Researcher: A tyrosine on one strand of our target, a bacterial NAD(+) diphosphatase, lies against the second and third helices of a 71-residue minibinder.

The target sequence is: MKYCYACGTELHYKECEGEGLIPYCDSCQVFRFPIFSTAISTAVLNKERNKVLLIRQYNMKDYILLAGYVNRGESAEETLIREVKEEVGLHVDEYKYMRSLYFERSNTLMLNYVSVAHDETLMQINQEVEHAEWFTFDEARKVIKKESLAESFLLTILEQAEADDFGRLETELIKEGVN

The starting binder is: SLARIAAAFKREAERFVAENPDLDVIGTQGYLKRLAAEYAEANGNDPELKRRLGAIRRSLKKRMARKLMAQ

The two are predicted to dock like this:
């Protein structure tokens, strides 16, 4: 961690009694113990669960999955619902946690979900998503960026969707507050 | 104008991200938060400017998350 997440001052290592060398912010006058980020990713299925949504980021030609960082104060599932709505305008009816991976280069724990959109016809992309498209599973396998994290997550999800092997999907767990 | 100032911030922020490909999102957002504060302070801490700079930081954060999927 090179910069203070609170104020942006460049950190330097300083001896912290009992902890060794820990990043320190001179401006905040505190130790900044190393932390990592959490993100979600999702393959979004249509209501019939026979098509999947893939996106292209602005200025990129490859198809990938939706992803977004978890904000402070959110659950991963709240982030999932928010990111799908913000990026492609879709409401998530159902979802299931699939698996996670920690990416050391980006210092990020990625949590992958399958999600099911309420109505695929309501899609409305934001400015940063250059393109979003519903693909059949066979076509999605062809166009997904090869040898990527997105491909790895996608193939597992499509395999389980074709086998009807998700088990019970979660329904709306996030509502007005924590009931 | 606030649009011009926000555009200058955006260009500088995009340059920083491009020049620091190995910096994680925590480090990147920490630096950009400081940069945004400097832009705001230089322009009277205008609340609308602060909102626009924050939106640009959030936009860049989303781009970083999506970029992970391509790795």

Modeller: Structures and outcomes here are computed rather than measured, reflecting how a prediction model rates each design's interface.

Researcher: What do Ala65Asp and Met69Asp do in binder helix 3?

Modeller: They are predicted to weaken binding greatly. Ala65 lies against the target's Ala67, Gly68 and that tyrosine, Tyr69, while Met69 nestles among target residues including Ile64, Leu149 and Phe153. The design cannot be placed reliably, probably because burying charges on this largely nonpolar surface is costly.

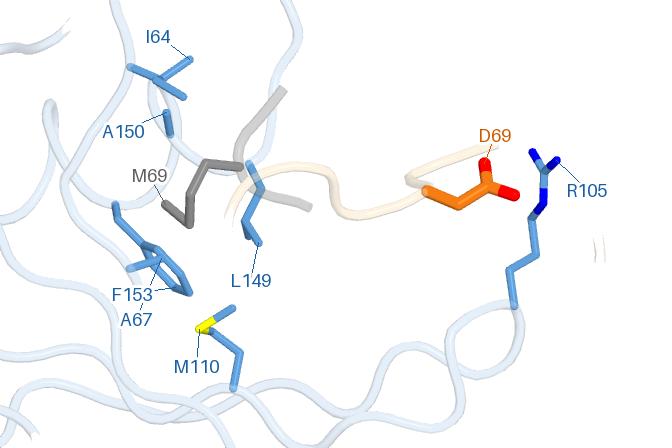
Met69Asp is overlaid on the earlier pose, old side chain gray and new orange, with target residues including Ile64 and Phe153 blue. Each close-up shows one of several predicted models, with close polar atoms joined by dashes; only those that persist from model to model count as bonds in the text.

Researcher: And Ile26Asp in helix 2, with Lys62Leu in helix 3?

Modeller: That design comes out behind in the prediction. Asp26 hydrogen-bonds to target Ser37 but gives up isoleucine's contact with Phe36. Leu62 touches target Glu87 but cannot replace lysine's salt bridges to Glu83 and Glu86. Either loss could matter.

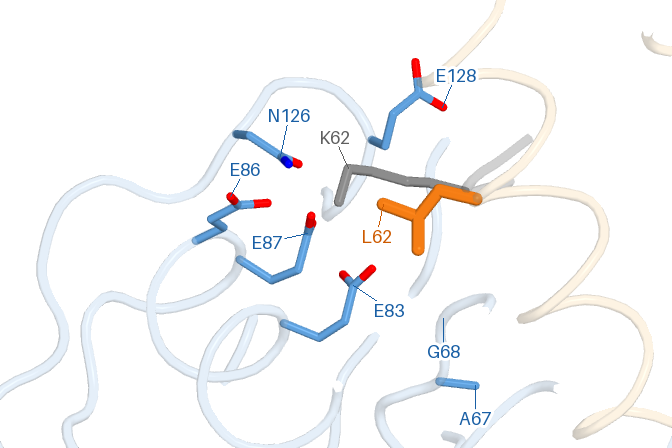
Lys62Leu is shown with target Glu83, Glu86 and Glu87.

Researcher: What about Arg34Lys in helix 2, with Ala65Met?

Modeller: The pair is predicted to be beneficial, making this design the incumbent. Lys34 only grazes target Cys7, whereas arginine rests on Gly8. Met65 meets the same target residues as alanine, Ala67 through Tyr69, and its longer, flexible chain may fill the space better.

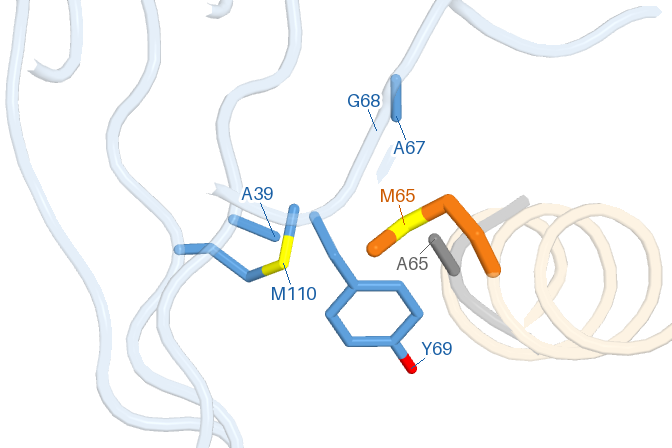
Ala65Met appears beside target Ala67, Gly68 and Tyr69.

Researcher: From there, how do Val25Leu in helix 2 and Met65Leu fare?

Modeller: They are inferior by the score. Both positions still touch target Tyr69, and Leu65 adds target Ala39, so the contacts offer no clear explanation.

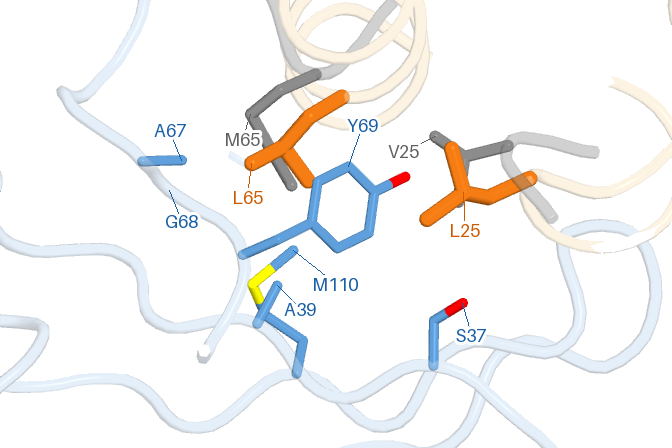
Met65Leu and Val25Leu are drawn with target Ala39 and Tyr69.

Researcher: What of Asp24Glu, in the loop before helix 2, with Lys67Ala in helix 3?

Modeller: They are predicted to be deleterious. Glu24 touches target Ser106 and Asn107 but loses aspartate's hydrogen bond to Asn107, perhaps through its extra length. Position 67 has no lasting target contact either way.

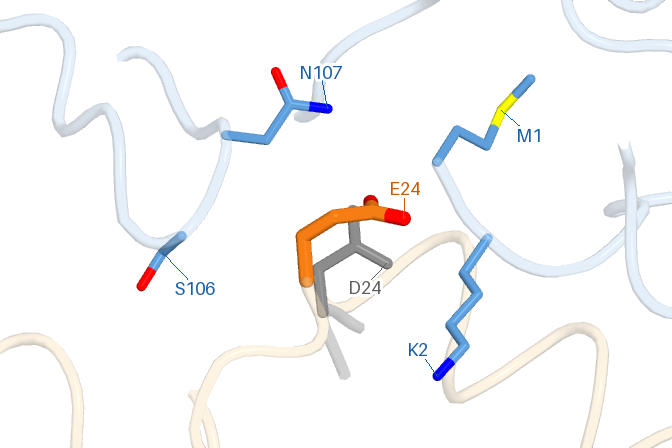
Asp24Glu is shown near target Ser106 and Asn107.

Researcher: Suppose helix 3 takes Arg63Tyr and Met65Tyr?

Modeller: The design falls far behind in the prediction. It has no dependable pose, so new contacts are unknown. Arg63 only brushes target Gln57, while Met65 sits against the target strand around Gly68, where a rigid ring may not fit.

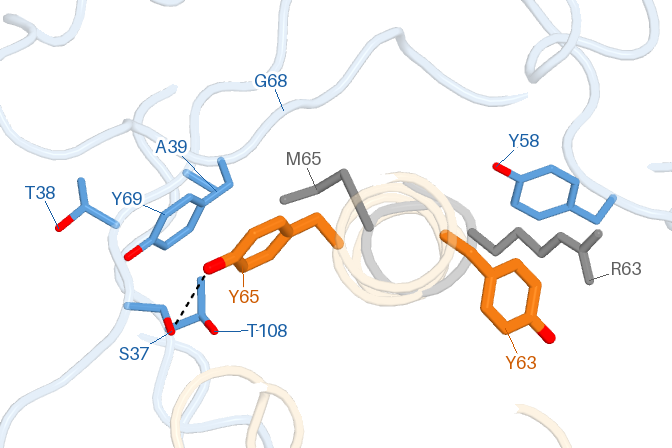
Met65Tyr and Arg63Tyr appear with target Tyr58, Gly68 and Tyr69.

Researcher: And Lys34Arg with Glu38Lys, in helix 2?

Modeller: These are predicted to be neutral, and the incumbent stays. Arg34 rests more fully on target Cys7, while neither residue at 38 engages the target steadily. Restoring arginine at no apparent cost suggests that Met65 supplies the earlier gain.

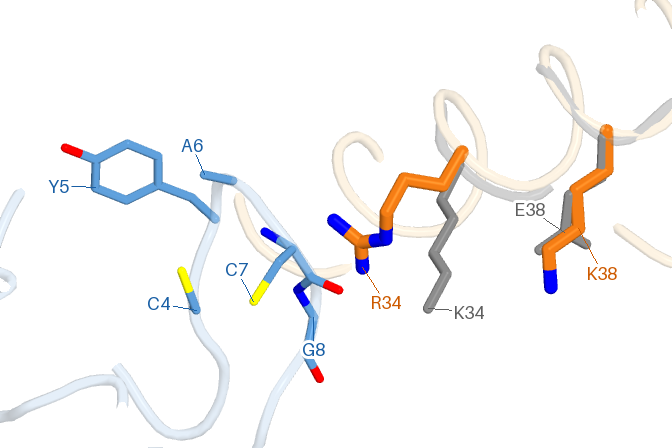
Lys34Arg and Glu38Lys are shown with target Cys7 and Gly8.

Researcher: How about Ile26Met with Lys61Arg in helix 3?

Modeller: Binding is predicted to weaken. Met26 keeps target Ile35 and Phe36, and Arg61 keeps target Tyr69 while adding a hydrogen bond to Asn71. These contacts don't account for the decline.

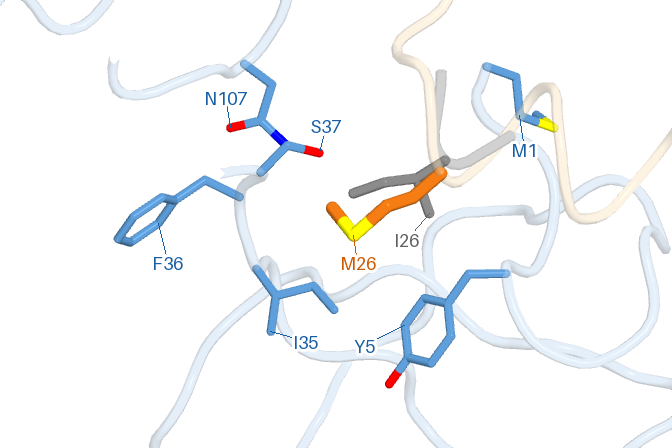
Ile26Met is drawn beside target Ile35 and Phe36.

Researcher: What follows from Lys62Glu and Arg66Thr in helix 3?

Modeller: The design is inferior by the score. In the incumbent, Lys62 forms salt bridges with target Glu83 and Glu87, and Arg66 with target Glu87 and Glu130. These vanish, and Glu62 sits near target Glu128, likely repelling it. Thr66 hydrogen-bonds to target Gln57 but offers no charge.

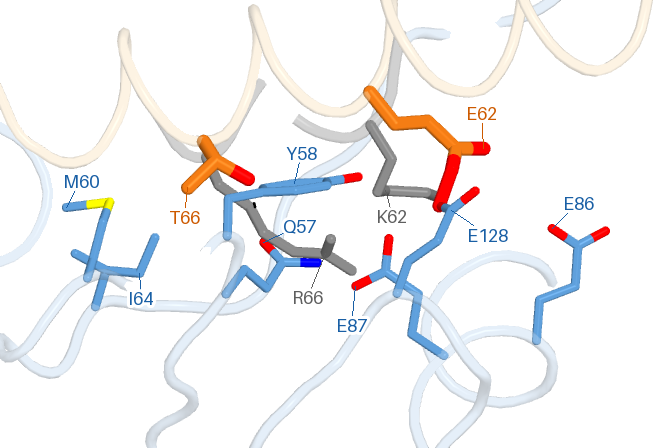
Arg66Thr and Lys62Glu appear with target Gln57, Glu87 and Glu128.

Researcher: And Arg66Tyr with Leu68Phe, on that same helix?

Modeller: They are predicted to be strongly deleterious. Tyr66 trades its salt bridges for wider packing and a hydrogen bond to the backbone of target Ala67. Leu68 fits against target Phe103, Ser106, Thr108 and Met110, but Phe68 retains only Ser106, suggesting the ring suits that patch poorly.

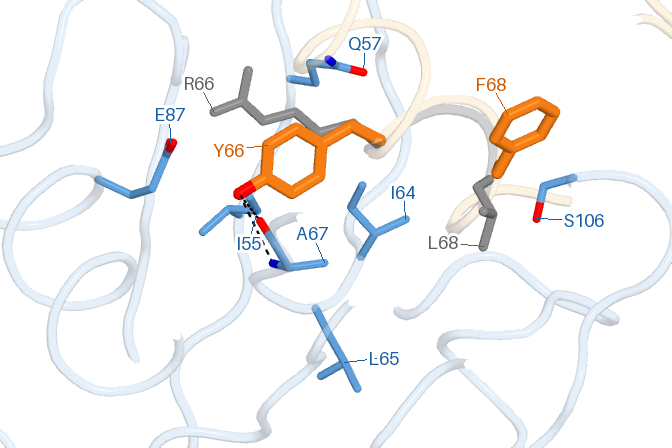
Arg66Tyr and Leu68Phe are shown with target Ala67, Glu87 and Ser106.

Researcher: What about Asp22Glu in the loop and Gly27Asp in helix 2?

Modeller: Together they are predicted to strengthen binding, and both join the incumbent. Position 22 remains without steady target contact. Unlike glycine, Asp27 lies against target Met1, Lys2 and Tyr3, hydrogen-bonding to the backbone of the latter two. Binder Lys33 also gains a bond to the backbone of target Ala6. Anchoring this loop plausibly helps, though neither edit is tested alone.

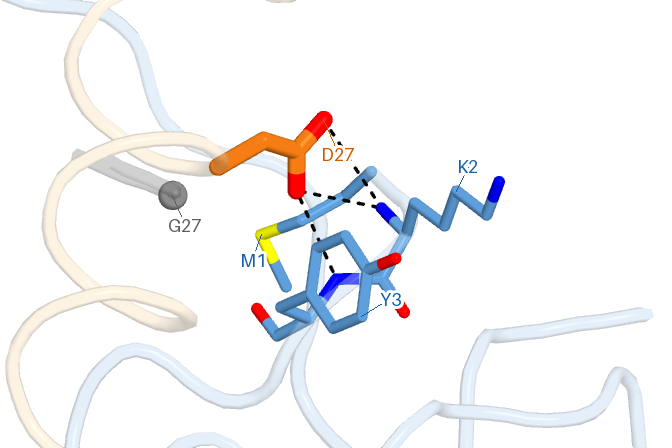
Gly27Asp is drawn with target Met1, Lys2 and Tyr3.

Researcher: How do Lys62Phe and Leu68Phe compare with that incumbent?

Modeller: They come out behind in the prediction. Phe62 touches target Glu87 and Glu128 but forfeits the salt bridges to Glu86 and Glu87. Phe68 again keeps only target Ser106. Both charge pairing and fit seem to suffer.

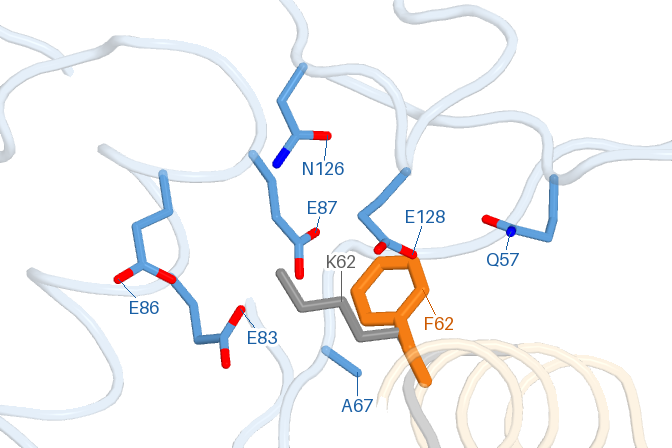
Lys62Phe appears among target Glu86, Glu87 and Glu128.

Researcher: And Arg4Glu in helix 1, with Gly30Ala in helix 2?

Modeller: The prediction is essentially level, so neither is kept. Position 4 makes no steady target contact. Ala30 settles on target Tyr3, which glycine only skims, while binder Lys33 loses its backbone bond, possibly offsetting that.

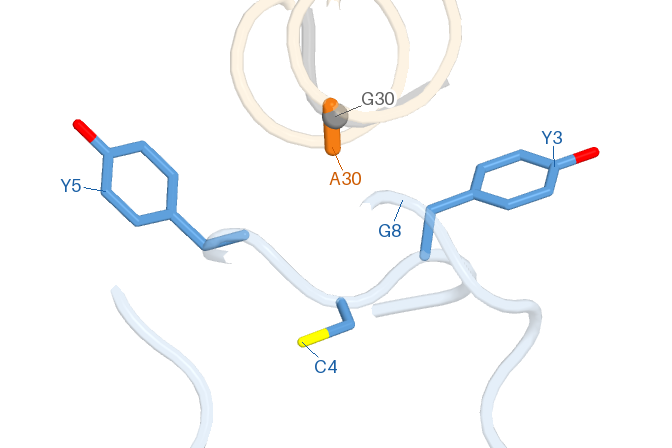
Gly30Ala is shown beside target Tyr3, Cys4 and Tyr5.

Researcher: What do Phe16Tyr in helix 1 and Lys33Arg in helix 2 do?

Modeller: They are predicted to weaken binding. Tyr16 hydrogen-bonds to target Tyr3 instead of packing against it, and binder Asp27 loses its packing there too. Arg33 gives up target Ala6 and merely grazes Tyr5. The hold on this loop appears looser.

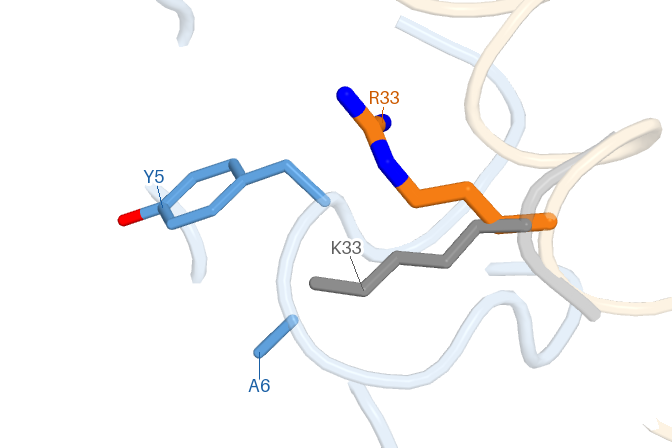
Lys33Arg is drawn near target Tyr5 and Ala6.

Researcher: How about Leu23Tyr in the loop, with Met65His?

Modeller: That design is far inferior by the score. Tyr23 leans on target Tyr3 more than leucine does, but binder Phe16 and Asp27 stop packing there. His65 keeps target Tyr69 while losing Ala39, Ala67 and Gly68, so a polar ring seems a poor substitute for methionine.

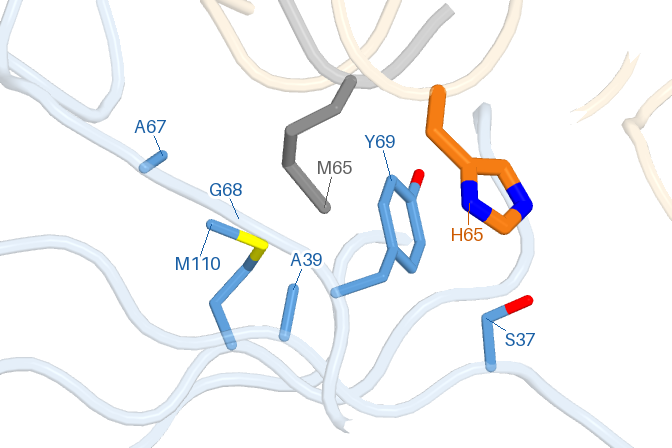
Met65His appears with target Ala39, Ala67, Gly68 and Tyr69.

Researcher: And Ile26Lys with Leu68Met?

Modeller: The pair is predicted to be deleterious. Met68 preserves leucine's contacts, but Lys26 exchanges target Phe36 for Ser37, and binder Phe16 loses target Tyr3. A charge beside the target's nonpolar Ile35 may be unfavorable.

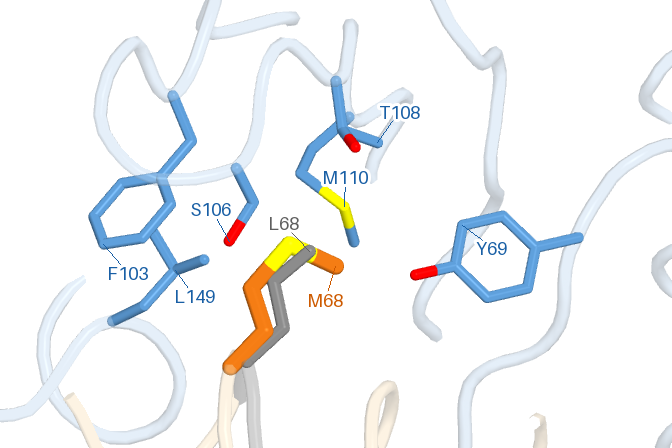
Leu68Met is shown with target Phe103, Ser106, Thr108 and Met110.

Researcher: Which design is best overall?

Modeller: The incumbent carrying Asp22Glu, Gly27Asp, Arg34Lys and Ala65Met. It comes out far ahead of the start in the prediction, with a confidently modelled interface.

Its sequence is: SLARIAAAFKREAERFVAENPELDVIDTQGYLKKLAAEYAEANGNDPELKRRLGAIRRSLKKRMMRKLMAQ

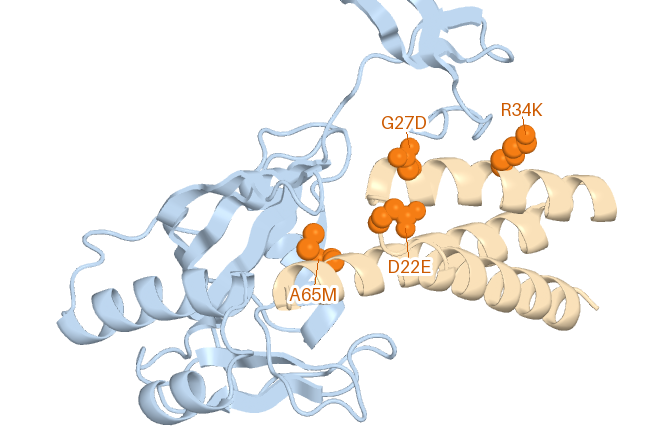
The whole complex shows the target pale blue and the binder pale orange, with side chains that differ from the start as orange spheres.

Researcher: So what does this target want from a binder?

Modeller: On binder helix 3, the predictions favor methionine at 65 against target Ala67 through Tyr69, leucine at 68 by target Phe103 and Met110, and methionine at 69 by target Ile64 and Ala150. Binder Lys62 and Arg66 supply positive charge for the target's glutamates.

Elsewhere on the binder, they favor Asp24 bonding to target Asn107, Ile26 on target Ile35 and Phe36, and Phe16, Asp27 and Lys33 holding the target's N-terminal loop.

They disfavor acids at binder positions 65 and 69, rings at 65 and 68, charge at 26, and losing the positive charges at 62 and 66. Even conservative swaps can fall behind with their contacts intact. Because the edits come in pairs, each single-position preference remains an inference.